# Substitutions in a nanobody against an mRNA interferase

A tyrosine on one strand of the target, an mRNA interferase, offers a binder both an aromatic ring to lie against and a hydroxyl to hydrogen-bond with. Around it are nonpolar side chains and loops bearing charges of both signs.

Target sequence: MIRRGEIYYADLSPVKGSEQGGIRPVLIIQNDIGNKFSPTVIVAAVTAKIQKAKLLTHVEVKSSKKGLNKNSVILLEQIRTIDKQRLTDRVTVLDKKVMKEVDNSLKISLSLVTF

Starting nanobody (VHH): EVQVVESGGGLVQPGGSLRLSCAASGFSSSIIVRFMAWYRQAPGNQHERVAIISKSGKTRYRDSVKGRFTISRDNAKNTGYLQMNSLKSEDTAVYYCATIADGEDEDEFNKEYWGQGTQVTVSS

Computed backbone of the complex, before any changes:
């Protein structure tokens, strides 16, 4: 069962033809009604790469033994809809404090609020 | 040094079977091999992914091999397998094993390590 705040590895290979390793971690940002009933899910990119130009749409997550094993950045300006079948193994679940930061960054990314 | 070595290729008649093995070694104890995949390339064609398996055993197959090929892995040995049944002439290719693992570098979640390939020839 997919829930908002979970991080999965996603297989983002092309729909047709050959592909070269399109697997990456993603954060589930879709509401749980959609997560339960929709064939698709909305995700945000997760990267271990240090971002030289830090944006208000970036949420930093420190590595931990129970979570991501690398210091990471969630990129709320890089969101996409993917088929649920592209999700593979669950990596971790972000805590409520981090998800509040994610929520704020999403609002900024989508121009829904003034900060 | 990380090494990925395929074995089990050969010449087989149509309808026959082969089992490919992929041995991955040289990973430090902190590295998780998240996926193992098989790719193939026929002369003059681009390479294509045939099958992939996650650490938890979730699999995906190319439509053209679904029902005929089975990917599996042994996590303790970092070894993957591709059982190929009902082989057809269009399955003739060099088959490559790829492992997708966490890199030891701070900024790499998914690094690909490739083997040298093993030839599979399906011919009467």
């Amino acid at each position: 069962m997919i829930r908002r705040g979970e991080i999965y590895y996603a297989d983002l290979s092309p729909v047709k033809g050959s592909e070269q390793g399109g697997i990456r971690p993603v954060l589930i940002i879709q509401n749980d009604i959609g997560n339960k009933f929709s064939p698709t899910v909305i995700v945000a990119a997760v990267t271990a790469k240090i971002q030289k130009a830090k944006l208000l749409t970036h949420v930093e997550v420190k590595s931990s033994k129970k979570g991501l094993n690398k210091n990471s950045v969630i990129l709320l300006e890089q969101i996409r809809t993917i088929d649920k079948q592209r999700l593979t193994d669950r990596v971790t679940v972000l805590d409520k404090k981090v998800m509040k930061e994610v929520d704020n960054s999403l609002k900024i990314s989508l121009s829904l609020v003034t900060f | 040094e990380v090494q990925v070595v395929e074995s089990g290729g050969g010449l087989v008649q149509p309808g026959g079977s082969l089992r490919l093995s992929c041995a991955a070694s040289g990973f430090s104890s902190s590295i998780i091999v998240r996926f193992m995949a098989w790719y193939r390339q026929a002369p003059g064609n681009q390479h294509e992914r045939v099958a992939i398996i996650s650490k938890s055993g979730k699999t995906r197959y190319r439509d053209s091999v679904k029902g005929r090929f089975t990917i599996s892995r042994d996590n303790a040995k970092n070894t993957g397998y591709l059982q190929m049944n009902s082989l057809k002439s269009e399955d003739t290719a060099v088959y490559y094993c790829a492992t997708i693992a966490d890199g030891e570098d701070e900024d790499e979640f998914n690094k690909e390590y490739w083997g040298q390939g093993t030839q599979v020839t399906v011919s009467s």

All structures and outcomes here are computed, not measured, and reflect a prediction model's judgment of the interface. Residues are numbered sequentially along each chain, not by an antibody scheme.

The tyrosine, target Y9, initially meets R34 and F35 of the binder's first binding loop, CDR1, and D102 of CDR3. CDR2 reaches target D11, T88 and D89, while CDR3 also contacts the loops holding target K49 and K70. Each variant makes one mutation in the parent sequence, the best design up to that point, and is compared with it.

## D102E

D102E, in CDR3, ranks worse than the starting design. The aspartate hydrogen-bonds to target Y9 and N69, whereas glutamate loses Y9, rests against N69 and keeps a backbone-mediated bond there. The binder shifts, gaining some contacts but losing others with target P25, K49 and K70. Since the charge is unchanged, the extra length is the likely cause.

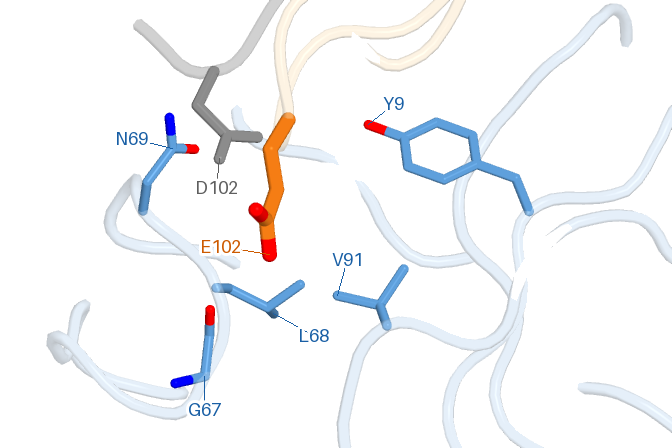
D102E near target Y9 and N69, with the old binder overlaid on the new pose, the old side chain gray, the new one orange and target residues blue. The close-ups each come from a single predicted structure, whose polar contacts are dashed; the text goes by what most predictions agree on, which may be fewer bonds.

## G103S

The CDR3 mutation G103S is predicted to bind better and enters the parent sequence. Serine keeps glycine's backbone hydrogen bond with target K70, and binder D102 loses its bond to target Y9, so the contacts do not explain the gain. Serine may restrain a loop that glycine leaves flexible.

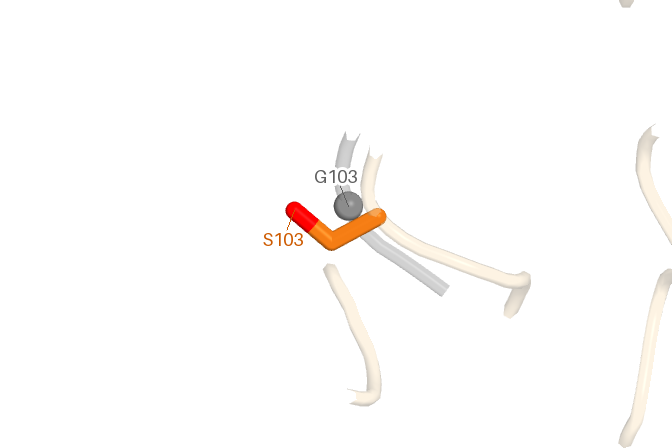
G103S, with no target residue near enough to be drawn.

## F35R

With F35R in CDR1, the nanobody is far less likely to bind, by the model. Phenylalanine lies against target Y9, I23 and T88, but the arginine variant cannot be placed reliably on the target. A charged group is probably ill suited to this largely nonpolar patch.

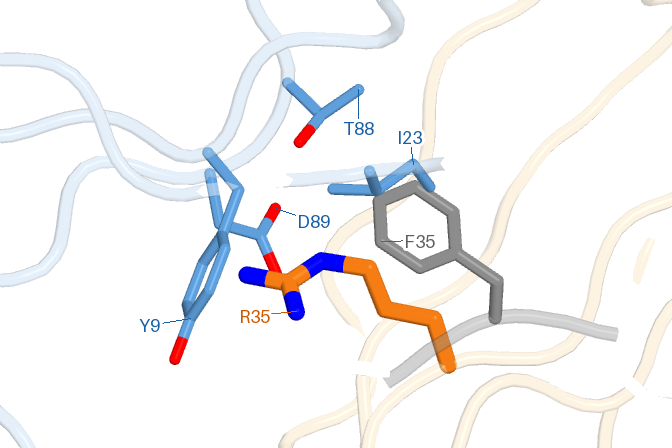
F35R with target Y9, I23, T88 and D89.

## F35A

F35A scores far below the parent sequence. Alanine holds none of the ring's contacts with target Y9, I23 and T88, presumably because a methyl group cannot reach them. Binder I100 and N110 settle against target I23 without making up the loss.

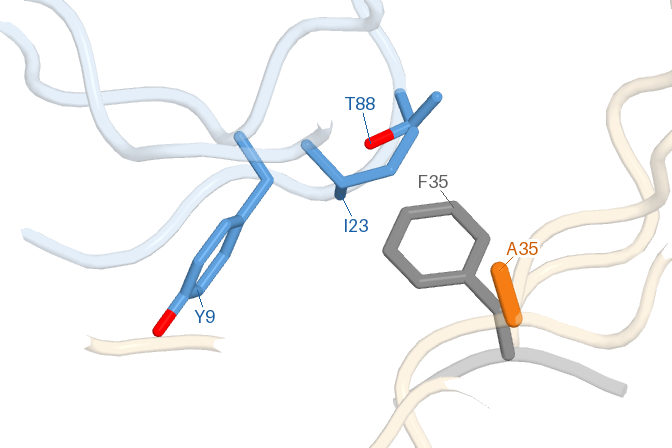
F35A with target Y9, I23 and T88.

## S54V

The modelled interaction gets weaker with S54V in CDR2. The serine hydroxyl hydrogen-bonds to target D89, which valine can only lean against. The binder shifts, and its K55 and S56 also lose their bonds to that aspartate. New contacts elsewhere, including a bond from binder Y39 to target D11, do not compensate.

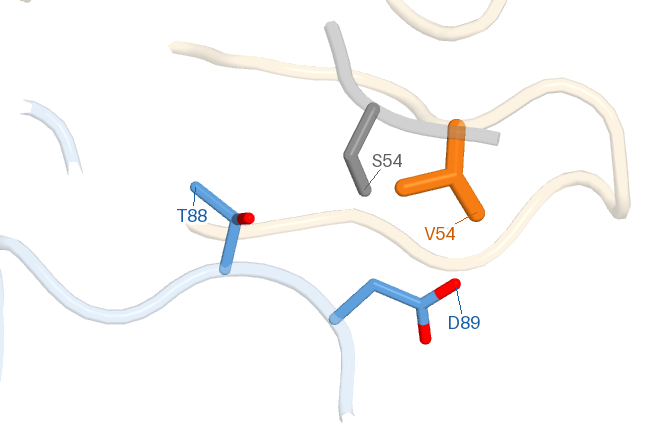
S54V beside target T88 and D89.

## F35L

F35L ranks far worse. Leucine retains the contact with target I23 but misses Y9 and T88. Hydrophobicity alone therefore seems insufficient, and spanning this patch may take a broad, flat ring.

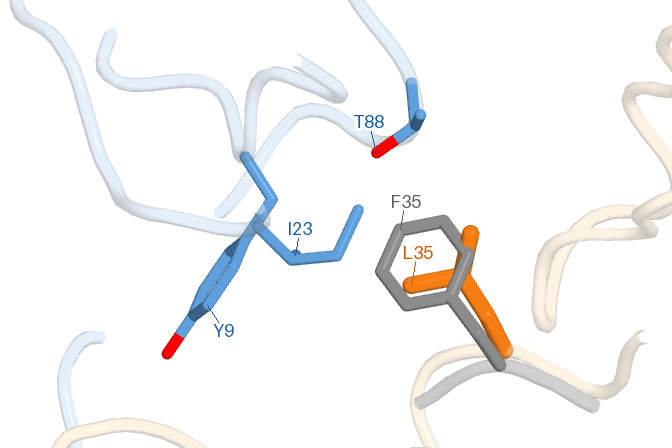
F35L with target Y9, I23 and T88.

## F109K

The F109K variant is predicted to bind worse. In the parent sequence, this CDR3 phenylalanine nestles among target P25, V46, T47, A48, L68 and K70. Lysine reaches only P25 and A48, which suggests that a slim chain with a charged tip covers this mostly nonpolar surface poorly.

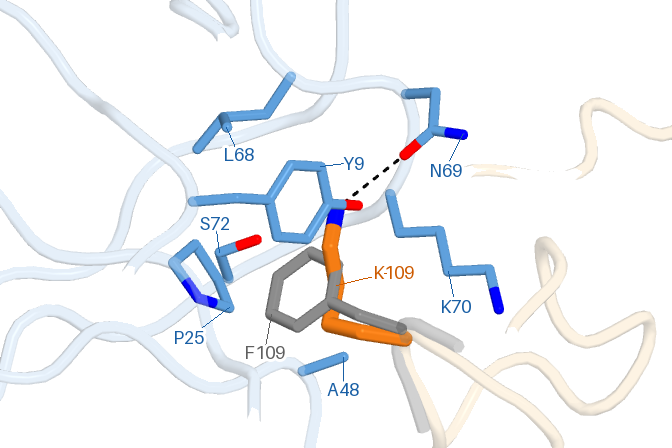
F109K among target residues including P25, A48, L68 and K70.

## S54K

S54K makes binding far less likely, by the model. The hydroxyl that bonds to target D89 is gone, and no dependable arrangement of the complex emerges. Lysine could in principle pair with aspartate, but it may be too long for this position.

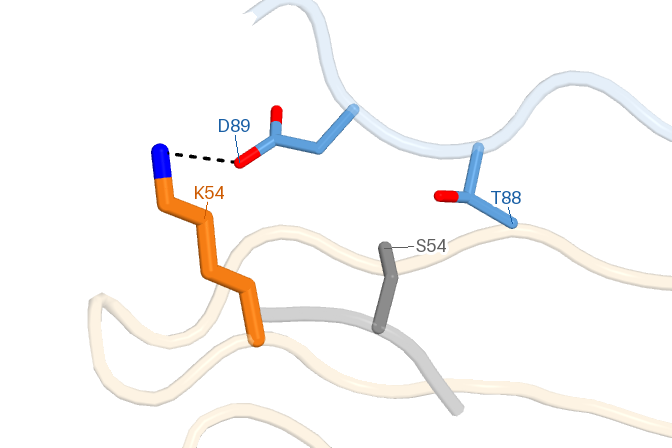
S54K beside target T88 and D89.

## F35V

F35V falls far below the parent sequence in rank. Without the ring against target Y9, I23 and T88, the binder's placement becomes uncertain. As with alanine and leucine, a smaller aliphatic group appears unable to stand in for phenylalanine.

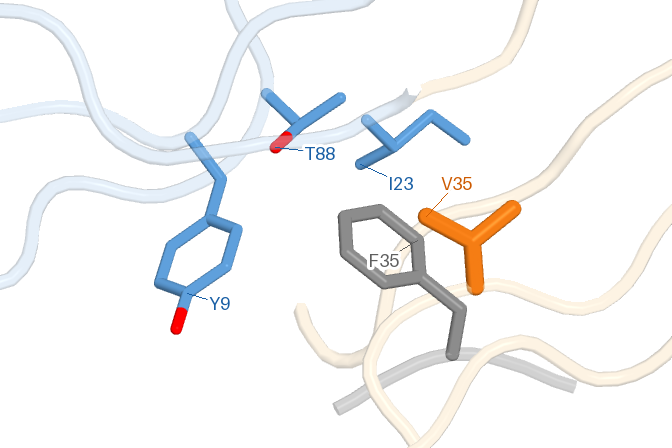
F35V with target Y9, I23 and T88.

## E112I

E112I, in CDR3, strengthens the modelled interaction and joins G103S in the parent sequence. Both side chains lie against target Q20, and isoleucine may do so more cheaply because it has no charge to strip of water. Elsewhere, binder R60 adds close contact with target D11, while binder E108 loses its backbone bond with target K70.

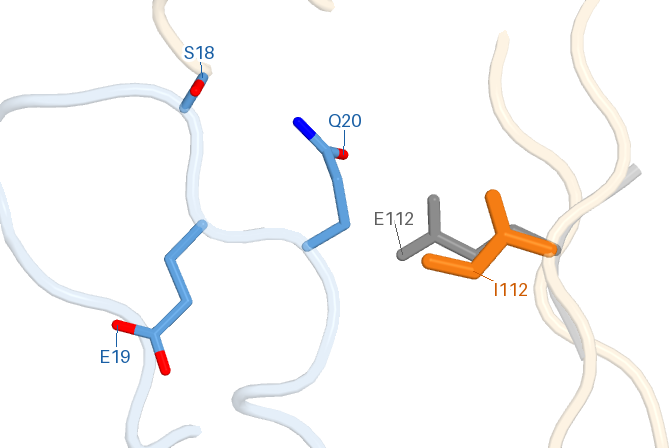
E112I near target S18, E19 and Q20.

## D107N

D107N ranks about level with the parent sequence and is not kept. This CDR3 aspartate rests against target K49, whereas asparagine meets the neighboring I50. Despite the nearby lysine, the negative charge seems dispensable.

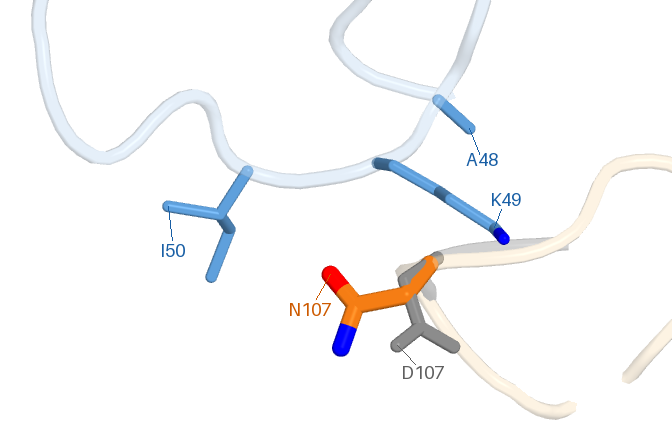
D107N near target A48, K49 and I50.

## S56D

Predicted binding worsens with S56D in CDR2. The backbone hydrogen bond with target D89 survives, but the side-chain bond is lost and a carboxylate now sits against the target's own. Repulsion probably adds to the cost of removing the hydroxyl.

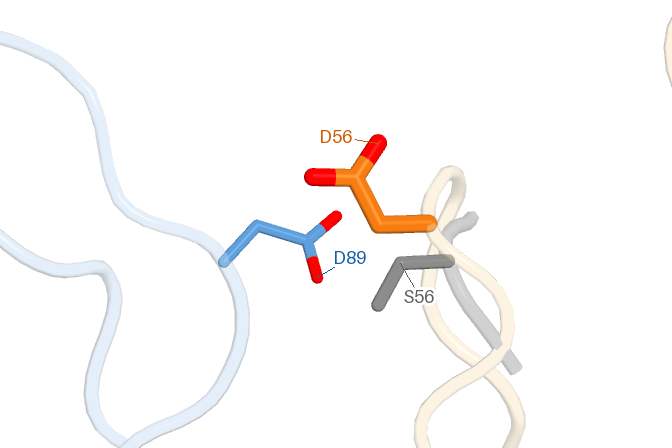
S56D beside target D89.

## K55L

K55L leaves the ranking essentially unchanged, and the parent sequence keeps its lysine. Either residue at this CDR2 position bonds to target D89 through the backbone, which may explain why the swap matters so little.

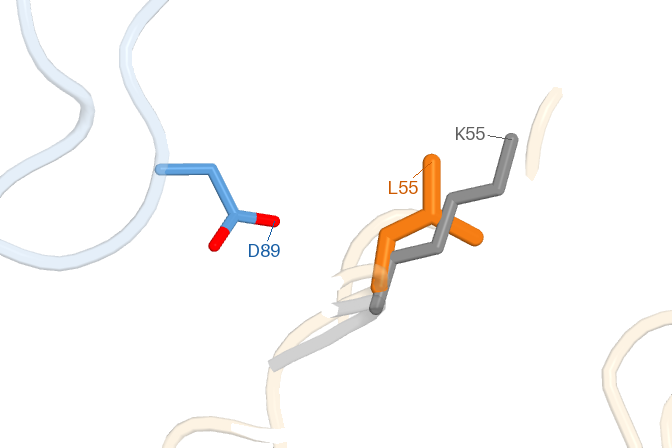
K55L beside target D89.

## S54R

The modelled interaction gets much weaker with S54R. Arginine touches target D89 without replacing serine's hydrogen bond. As with valine, the binder moves and its K55 and S56 lose their bonds to that aspartate. Taken together, valine, lysine and arginine suggest that CDR2 needs a small hydrogen-bond donor here to sit closely.

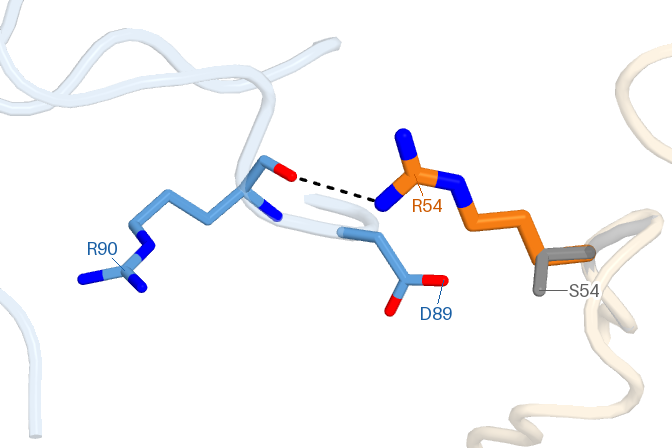
S54R near target D89 and R90, with the old binder overlaid on the new pose.

## I112Y

I112Y scores below the parent sequence. Tyrosine gives up isoleucine's contact with target Q20 and only grazes I23. Binder D105 loses its backbone bond with target K70, and binder F109 trades target V46 for Y9. The bulky ring may unsettle CDR3 where a compact nonpolar group fits.

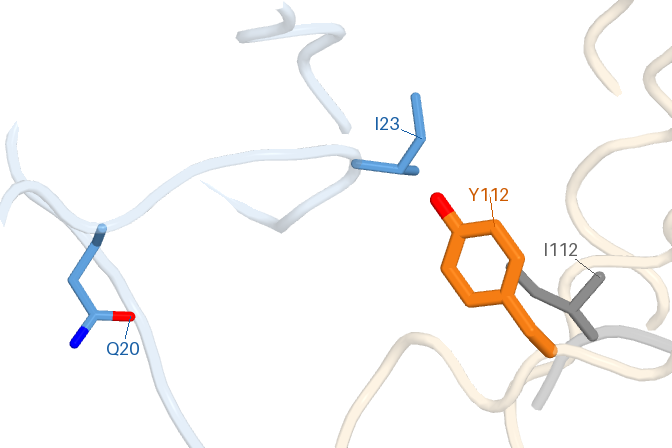
I112Y with target Q20 and I23.

## N110S

The N110S variant is about as likely to bind as the parent sequence, by the model, and is not carried forward. This CDR3 asparagine hydrogen-bonds to the backbone of target I23, while serine finds no lasting partner. That bond apparently contributes little.

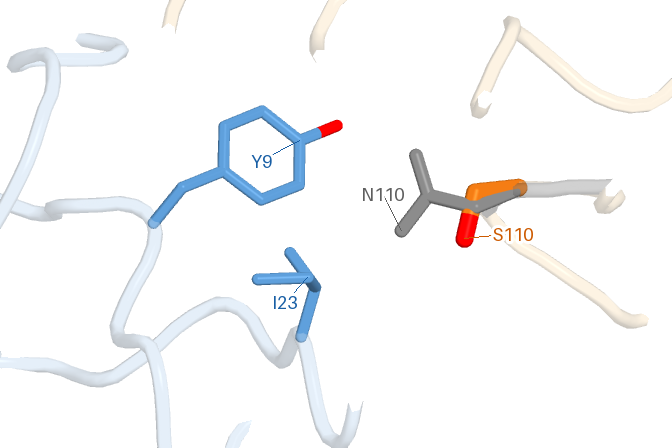
N110S with target Y9 and I23.

## R60Q

R60Q, in CDR2, ranks worse. Arginine lies against target D11 and forms a salt bridge with it, although it also comes near the positive target R86. Glutamine instead bonds to the backbone of target Q85. The salt bridge seems worth more than the new bond and any relief from repulsion.

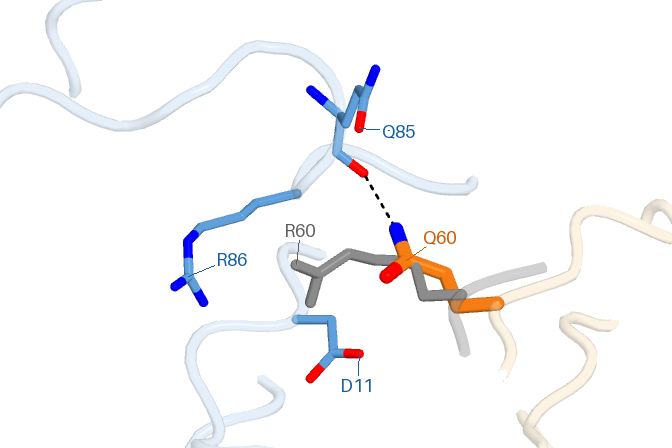
R60Q with target D11, Q85 and R86.

## N110F

N110F is predicted to bind better and is kept. Phenylalanine exchanges the hydrogen bond to the backbone of target I23 for packing against Y9 and I23, the same residues that binder F35 meets. Binder K58 also loses its bond to the backbone of target T88. Since serine here changes little, the gain plausibly comes from the added ring rather than the removal of asparagine.

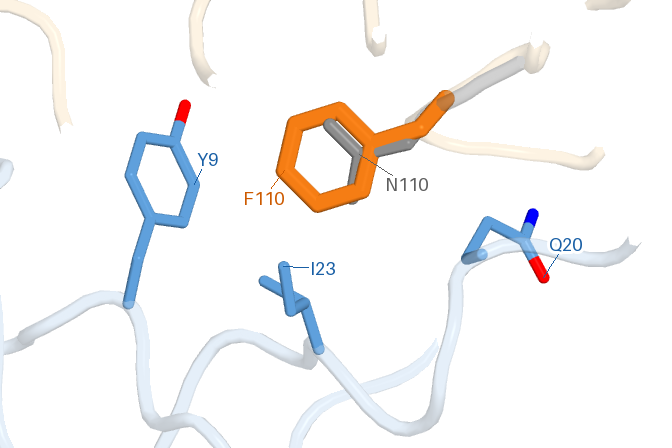
N110F with target Y9, Q20 and I23.

## G103S+N110F+E112I

The best design overall carries G103S+N110F+E112I, all in CDR3, and ranks far better than the start, with a confidently predicted interface.

Final sequence: EVQVVESGGGLVQPGGSLRLSCAASGFSSSIIVRFMAWYRQAPGNQHERVAIISKSGKTRYRDSVKGRFTISRDNAKNTGYLQMNSLKSEDTAVYYCATIADSEDEDEFFKIYWGQGTQVTVSS

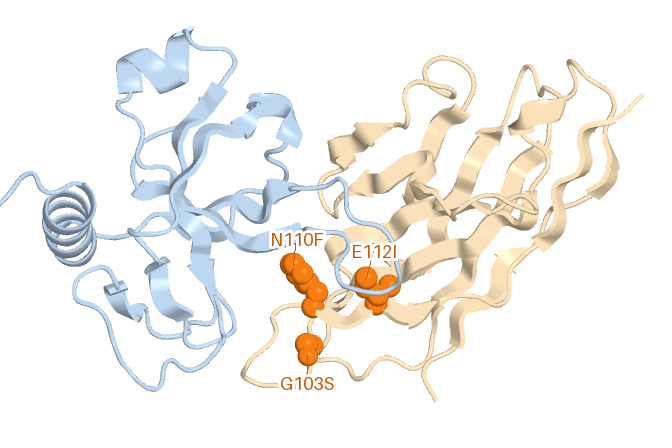
The final complex, with the target pale blue, the binder pale orange and the side chains changed by G103S+N110F+E112I as orange spheres.

Against this target, the predictions favor aromatic rings over the nonpolar surfaces: binder F35 and F110 on target Y9 and I23, and binder F109 on the patch around target P25, V46 and L68. At the acidic residues, they favor serines at binder positions 54 and 56 to hydrogen-bond with target D89, and arginine at 60 to pair with target D11. Elsewhere in CDR3, they prefer aspartate to glutamate at 102, serine to glycine at 103, and isoleucine to glutamate or tyrosine at 112. Binder positions 55 and 107 tolerate the uncharged replacements tried.

The changes most to avoid, by the model, are removing the ring at binder position 35 and putting a long, basic side chain at 54. Valine at 54, an acid at 56, glutamine at 60 and lysine at 109 carry smaller but clear predicted costs.